The target is a bacterial Antitoxin Xre/MbcA/ParS-like toxin-binding domain-containing protein.

Target sequence: MACRIMPSGTMHTGSSPMENIKELTKFMGGRSVVGTPKSDFEFIKIIRNGLPSKVIGCVVNSSAISEDVITNSLRIAKRTAARRKATATKLKPAESELIYRFSKVLVTATAILGDRDKARAWLLTENRALYGNRPIELLDTAIGFEDVKDVLYRIEYGVYS

Starting minibinder: VEEEIKEVASLLERLEEKGEDTEFIEKRFRRVIRLYKKGEMPEEETKKNLDIFINLLEIFLSN

Backbone model:
């Protein structure tokens, strides 16, 4: 409860597992890909501007989840072979938002569970608290993203939200 | 709720037998049970929290 009403932008509050901006930046490819945001709020401008398309390879490497699984689950349209050759292009803002959600959820789950392999397994496993869906399948909508974050909140704090 | 409580307890025992540290989940599990028995957590919310723990424990046991 108190974590949700924290002062203007300083923390989600109790935070370190639920907001780990340094790990999120590293996960997504570092300064050259996402710059140096100091909070999730600062990611707004980065997403609106569009992430470099190389972010997809970065999150594949950091997550050890294949590009096909990530893009299919997030409902990101596949690109032509020409895009693979043009690494300087940017993702659309909508696509950047989805990569951000994926990255945020996995980084948060890793911090909470203490193990990337367990967090990955959790992200990819059907979950009856999520109506039998895999968490990664729910990130394509704002409602699904909030439901996944609620599950992580309950894991970390052991209480209902 | 009682079924879910028994399932969590059983999964925790299995995880302990593998030598895994169960303190993280045990602490949260006991808190949920305490709140439920005091009448401070509704049955539906209690079941949701217990289902979340069951899912985690099953993942931990398979890894």
């Amino acid at each position: 409860m108190a974590c949700r009403i924290m002062p203007s932008g300083t923390m989600h509050t109790g935070s370190s597992p639920m907001e780990n901006i340094k790990e999120l930046t590293k996960f997504m490819g570092g300064r050259s890909v996402v710059g140096t945001p100091k909070s999730d709020f600062e990611f707004i401008k980065i997403i609106r501007n569009g992430l470099p398309s190389k972010v997809i390879g970065c999150v594949v490497n950091s997550s050890a989840i294949s590009e096909d699984v990530i893009t299919n689950s997030l409902r990101i349209a596949k690109r032509t072979a020409a895009r693979r050759k043009a690494t300087a292009t940017k993702l659309k803002p909508a696509e950047s938002e989805l990569i951000y959600r994926f990255s945020k959820v996995l980084v948060t789950a890793t911090a909470i569970l203490g193990d990337r392999d367990k967090a990955r397994a959790w992200l990819l496993t059907e979950n009856r608290a999520l109506y039998g869906n895999r968490p990664i399948e729910l990130l394509d909508t704002a409602i699904g993203f909030e439901d996944v974050k609620d599950v992580l909140y309950r894991i970390e704090y052991g209480v209902y939200s | 709720v009682e079924e879910e409580i028994k399932e969590v307890a059983s999964l925790l025992e299995r995880l302990e037998e593998k030598g895994e540290d169960t303190e993280f989940i045990e602490k949260r599990f006991r808190r949920v049970i305490r709140l439920y028995k005091k009448g401070e957590m509704p049955e539906e919310e209690t079941k949701k929290n217990l289902d979340i723990f069951i899912n985690l424990l099953e993942i931990f046991l398979s890894n």

All structures and effects described here came from computer prediction, and real binding may differ.

The first round made the edit L56->A in the binder's third helix, where the leucine lay against target L113 and I155. Computed binding went down. The alanine reached neither residue and only grazed target W122. A methyl group was probably too small to fill this hydrophobic space, and the starting design remained the parent, the sequence on which the next edit was made.

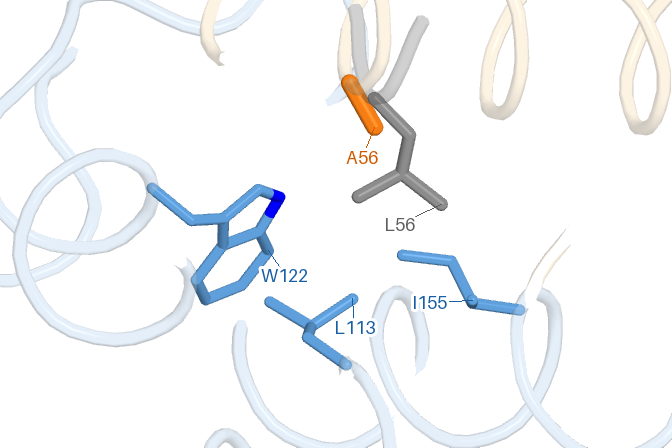
L56->A near target L113, W122 and I155, with the old side chain in gray, the new one in orange and target residues in blue. In every panel, a dashed line is a polar contact in that particular model; the discussion ignores those that don't recur across predictions.

Round 2 tried K48->Y on the same helix. The lysine formed a salt bridge with target D150, but also sat against the like charge of target R154. This edit was expected to help, and it was carried forward. The tyrosine nestled against target A129, V151 and R154 and hydrogen-bonded to D150. It likely suited the site because its ring covered nonpolar surface and its hydroxyl served the aspartate, without putting a positive charge beside the arginine.

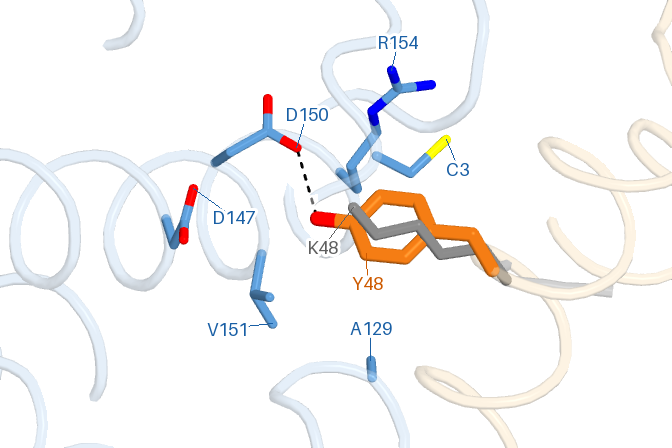
K48->Y with target A129, D147, D150, V151 and R154.

Next came E45->Q, at a third-helix glutamate that formed a salt bridge with target R154. Computed binding fell sharply. The glutamine only brushed target R154 and Y160, and binder Y48 slipped away from target V151. Since the two side chains are nearly the same shape, the missing charge probably mattered, though it may not explain the whole drop.

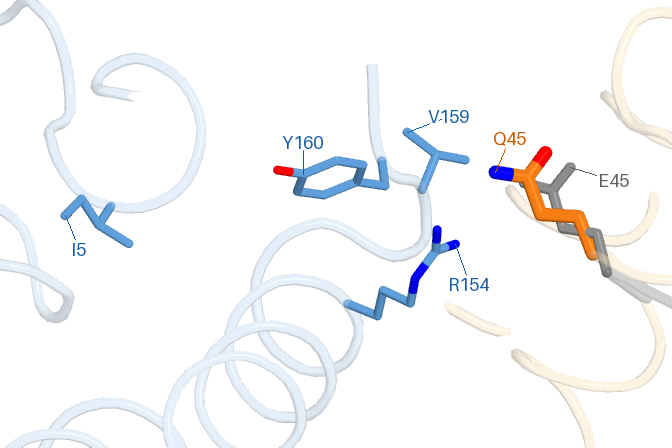
E45->Q with target R154, V159 and Y160.

Round 4 replaced the same salt-bridging glutamate with a ring, E45->F. The result was expected to be a weaker binder than the parent. The phenylalanine rested against target R154, while binder Y48 lost its contact with that arginine. Nonpolar contact apparently made up for only part of what the glutamate had supplied.

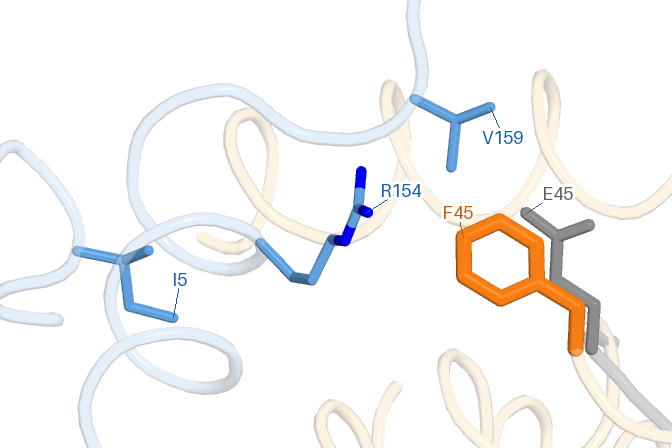
E45->F with target I5, R154 and V159.

Round 5 combined R28->L/E45->H/D51->W. R28, in the second helix, hydrogen-bonded to the backbone of target I155 and E156. E45 paired with target R154, and D51, in the third helix, lay against target R128 and A129, forming a salt bridge with the arginine. Computed binding stayed about level, and the parent was kept. L28 met target I155 and G158, W51 covered R128 and A129, and H45 only skimmed target S161. New nonpolar contact may have offset the lost polar bonds, so E45 was not indispensable in every setting.

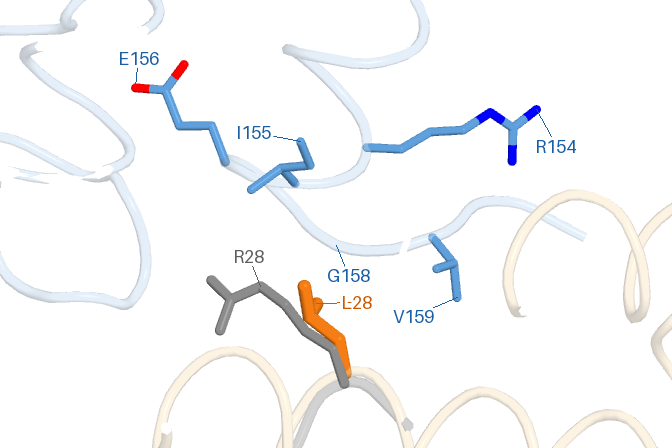
R28->L with target R154, I155, E156, G158 and V159.

In round 6, the edits were E45->D/L56->F/I59->Y. Besides E45's link to target R154, these involved L56, against target L113 and I155, and I59, against target A121 and W122 near the end of the third helix. The combination was expected to hurt badly. The binder could not be placed on the target with any certainty. The larger rings may have crowded the hydrophobic patch, or the aspartate may have fallen short of R154, but no single edit could be blamed.

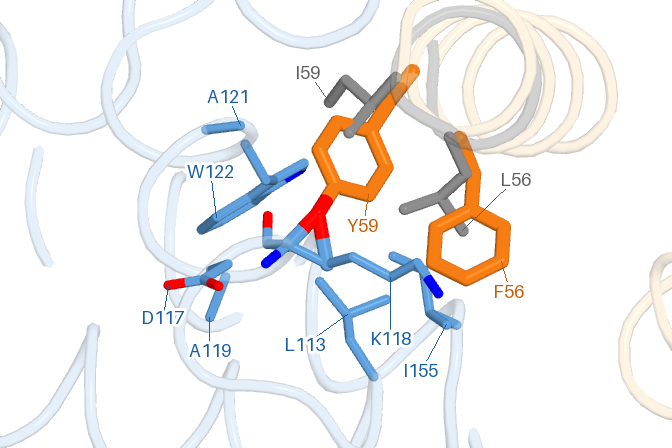
I59->Y and L56->F with target L113, K118, A121, W122 and I155.

Round 7 changed only the isoleucine beside target A121 and W122, with I59->S. This was expected to be a much weaker binder. The serine touched target A121 and T125 but not W122, and farther along the helix Y48 lost its hold on target D150 and V151. A small polar side chain was likely a poor substitute for a branched hydrocarbon next to the tryptophan.

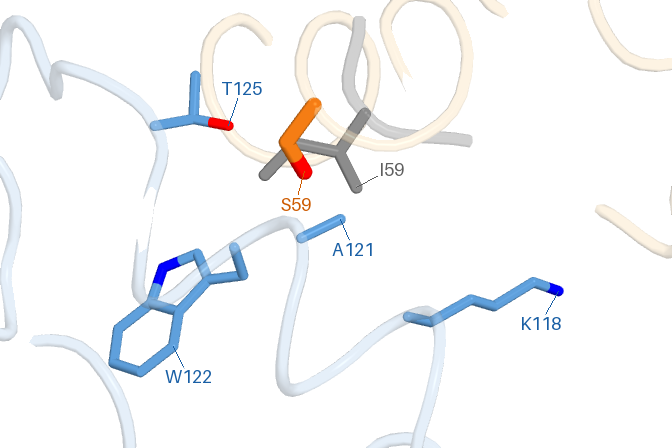
I59->S with target K118, A121, W122 and T125.

Round 8 moved to the binder's first helix with E7->Q. The glutamate there formed a salt bridge with target R128. Computed binding declined. The glutamine made only glancing contact with the arginine, which suggested that the negative charge was useful even this far from the binder's main contact helix.

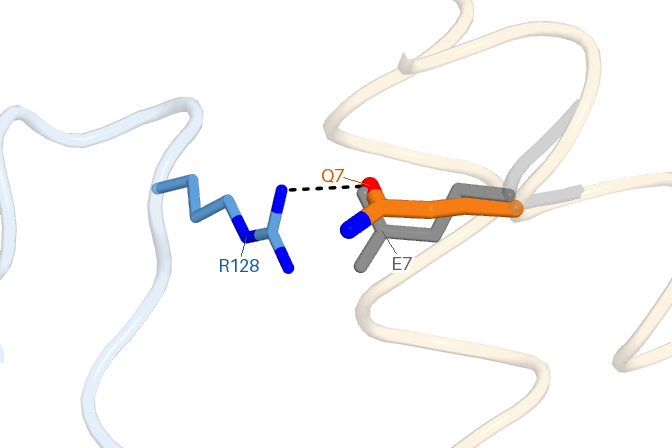
E7->Q with target R128.

D51->E, in round 9, lengthened the aspartate that lay against target R128 and A129 and paired with the arginine's charge. The edit was expected to hurt. The glutamate kept the salt bridge but lost the close fit against both residues, and binder Y48 traded its hydrogen bond to target D150 for one to the backbone of A129. Charge alone was evidently not enough, and the longer, flexible chain may have disturbed the local fit.

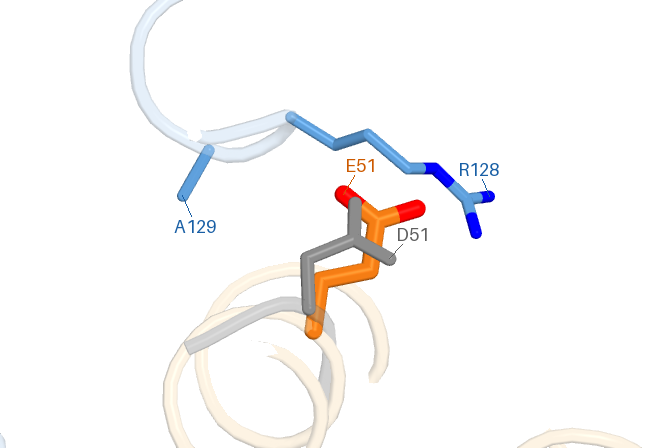
D51->E with target R128 and A129.

Round 10 tested M41->P in the loop leading into the third helix, where the methionine touched target V159. Computed binding dropped. The proline found no lasting partner on the target, and binder Y48 came away from target D150 and V151. The cost could have come from the lost hydrophobic contact, from proline's restriction of the loop backbone, or from both.

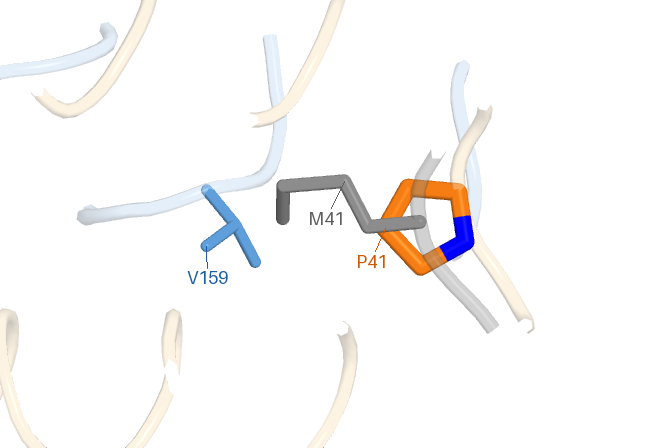
M41->P with target V159.

Round 11 returned to the isoleucine against target A121 and W122, this time with I59->N. The variant was expected to be a far weaker binder, and the prediction gave no reliable arrangement of the complex. Asparagine is much closer to isoleucine in size than serine is, so the two results together suggested that this spot needed nonpolar character as well as bulk.

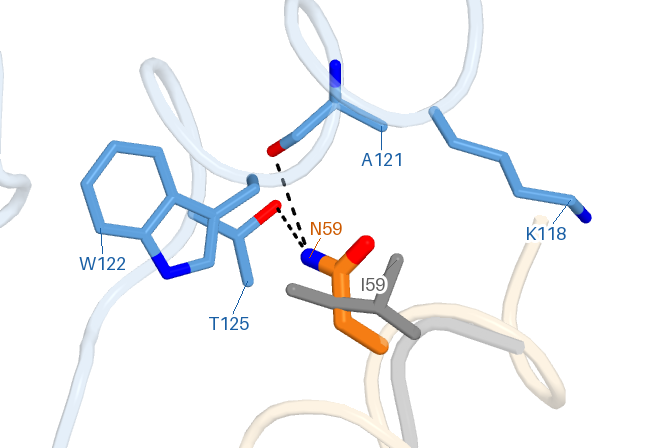
I59->N with target K118, A121, W122 and T125.

The edit in round 12 was Y48->M. The tyrosine contacted target A129, V151 and R154 and hydrogen-bonded to target D150. Computed binding went down. Methionine retained only the contact with R154. A flexible hydrophobic chain apparently could not replace a broad ring with a hydrogen-bonding tip.

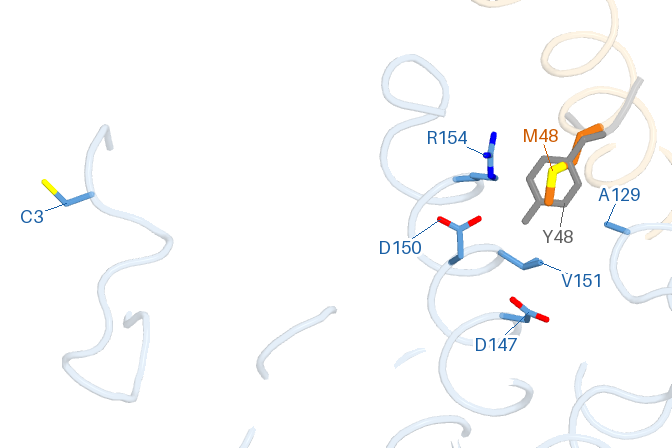
Y48->M with target A129, D147, D150, V151 and R154.

Round 13 revisited the loop methionine next to target V159 with M41->I. It was expected to make little difference, and the parent stayed as it was. The isoleucine kept the contact with V159, and binder R31 gained a hydrogen bond to that valine's backbone. Set beside the proline result, this suggested that either aliphatic side chain would do, provided it reached the valine and left the loop unstrained.

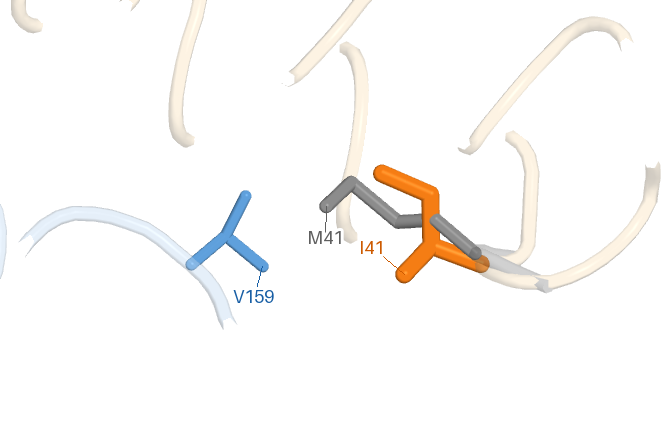
M41->I with target V159.

In round 14, R28->H replaced the second-helix arginine that hydrogen-bonded to the backbone of target I155 and E156. This was expected to be a stronger binder, and it became the parent, with Y48 still in place. The histidine kept those bonds, added one to the backbone of target G158, and settled against target Y157 and G158. Its compact polar ring probably fitted the exposed backbone at the end of this target helix better than a long arginine. The gain came even though binder F24 left target I155 and binder D51 lost its salt bridge to target R128.

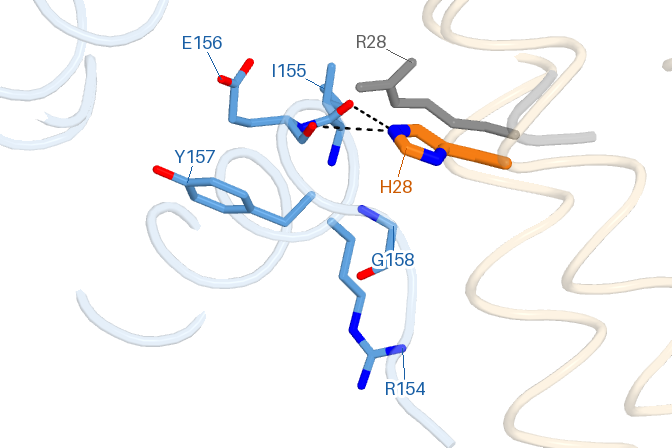
R28->H with target R154, I155, E156, Y157 and G158.

Round 15 applied Y48->F/I52->A/F53->Y along the third helix. Y48 hydrogen-bonded to target D150 and shared target A129, V151 and R154 with I52, which also reached target I155. F53 had no consistent target contact. Computed binding plunged. F48 kept the ring contacts but had no hydroxyl for D150, A52 scarcely reached A129 and V151, and Y53 grazed target R154 and G158. A cavity at position 52 and the missing hydrogen bond were both plausible causes, but they were not tested apart.

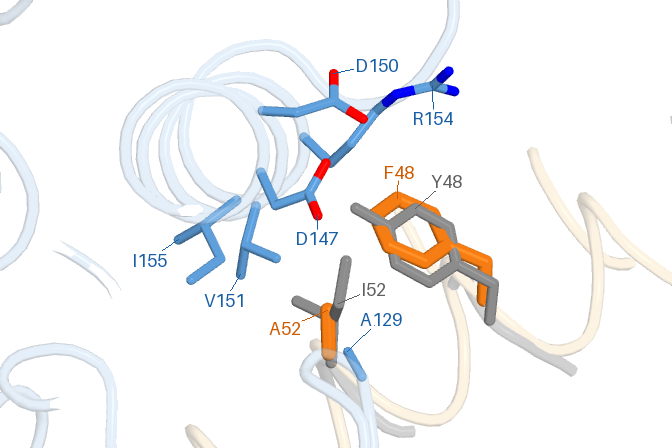
Y48->F and I52->A with target A129, D150, V151, R154 and I155.

Round 16 brought E43->P/F53->Y/N55->S, all in the third helix. Neither E43 nor F53 had a regular partner on the target, while N55 lay against target N127 and hydrogen-bonded to it and to the backbone of target E126. Together the edits were expected to help, and all three joined the parent. S55 stayed against N127 and bonded to the backbone of target R128, and binder D51 regained its salt bridge with R128. P43 and Y53 remained off the interface. The smaller serine may have let this target loop sit closer, or the proline may have steadied the start of the helix, but the credit belonged to the set.

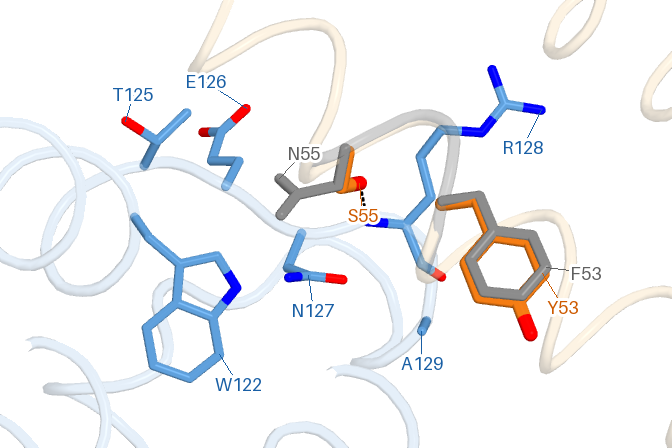
N55->S and F53->Y with target T125, E126, N127, R128 and A129.

Round 17 tried R31->K/Y48->K/N49->Q. R31, in the second helix, touched target V159 and bonded to its backbone. Y48 occupied its site among target A129, D150, V151 and R154, and N49 hydrogen-bonded to R154. The result was expected to be a weaker binder. K31 preserved the arginine's contacts, and Q49 bonded to R154 while also reaching V159. K48 paired with D150 but again put like charge beside R154, and binder H28 lost its backbone hydrogen bonds. Giving up the tyrosine was a likely contributor, in keeping with round 2, although the other edits may have shared the blame.

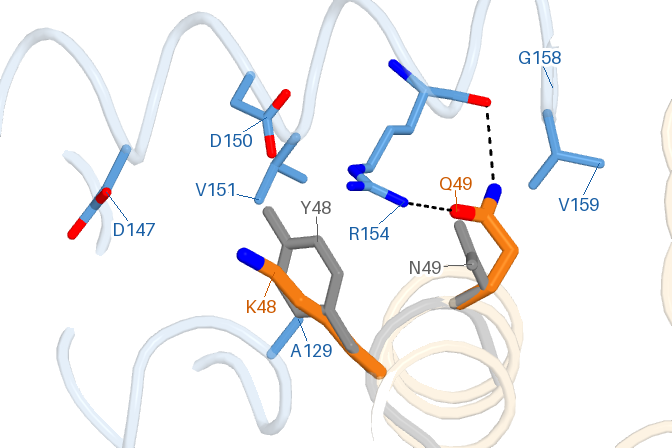
Y48->K and N49->Q with target A129, D150, V151, R154 and V159.

Round 18 made the edits E4->F/N49->E/D51->G. E4, in the first helix, only brushed target R128, N49 hydrogen-bonded to target R154, and D51 lay against target R128 and A129 with a salt bridge to the arginine. This set was expected to hurt a great deal. F4 remained peripheral, E49 formed a salt bridge with R154, and G51 had just faint contact with target N127, R128 and A129. Binder H28 also lost part of its hold. Glycine removes a side chain and tends to destabilize helices, which may have outweighed the new charge pair, though its effect was not isolated.

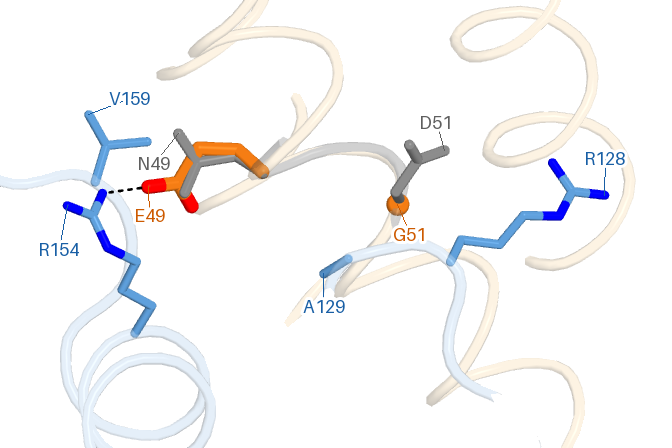
D51->G and N49->E with target R128, A129, R154 and V159.

The best design overall was the one from round 16, carrying R28->H/E43->P/K48->Y/F53->Y/N55->S. It was expected to be a much stronger binder than the start, and its interface was predicted with confidence.

Final sequence: VEEEIKEVASLLERLEEKGEDTEFIEKHFRRVIRLYKKGEMPPEETKYNLDIYISLLEIFLSN

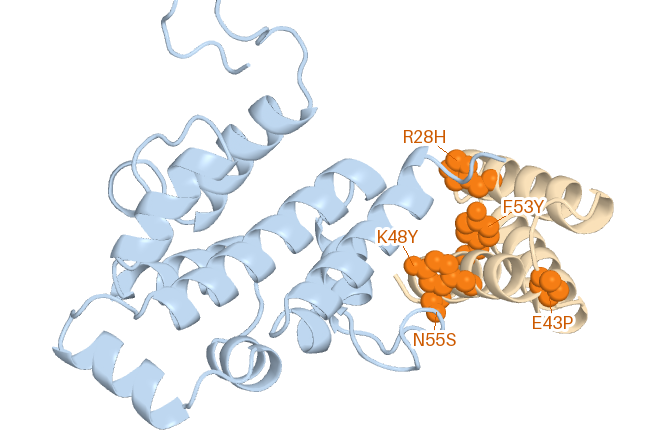
The final complex, with the target in pale blue, the binder in pale orange and side chains that differ from the start as orange spheres.

Against this target, the predictions favored a binder whose third helix carried the interface on a hydrophobic ridge. I52 met target A129, V151, R154 and I155, while L56, I59 and F60 covered the patch around target L113, K118, A121 and W122. Medium aliphatic side chains suited positions 56 and 59, and probably 52. At position 48, the preference was for tyrosine, offering a ring to target V151 and R154 and a hydroxyl to target D150.

Around that ridge, the predictions favored glutamates at binder positions 7 and 45, facing target R128 and R154, and aspartate over glutamate at 51. Histidine at 28 suited the target backbone from I155 to G158, and methionine or isoleucine at 41 suited target V159. Serine at 55 fitted the loop at target N127 and R128, though it was tested only alongside other edits.

The changes to avoid, by these predictions, were shrinking the ridge or making it polar, neutralizing either glutamate without compensation, placing lysine beside target R154, and putting proline at binder position 41. Larger rings at 56 and 59 and glycine at 51 were also suspect, but appeared only in combinations.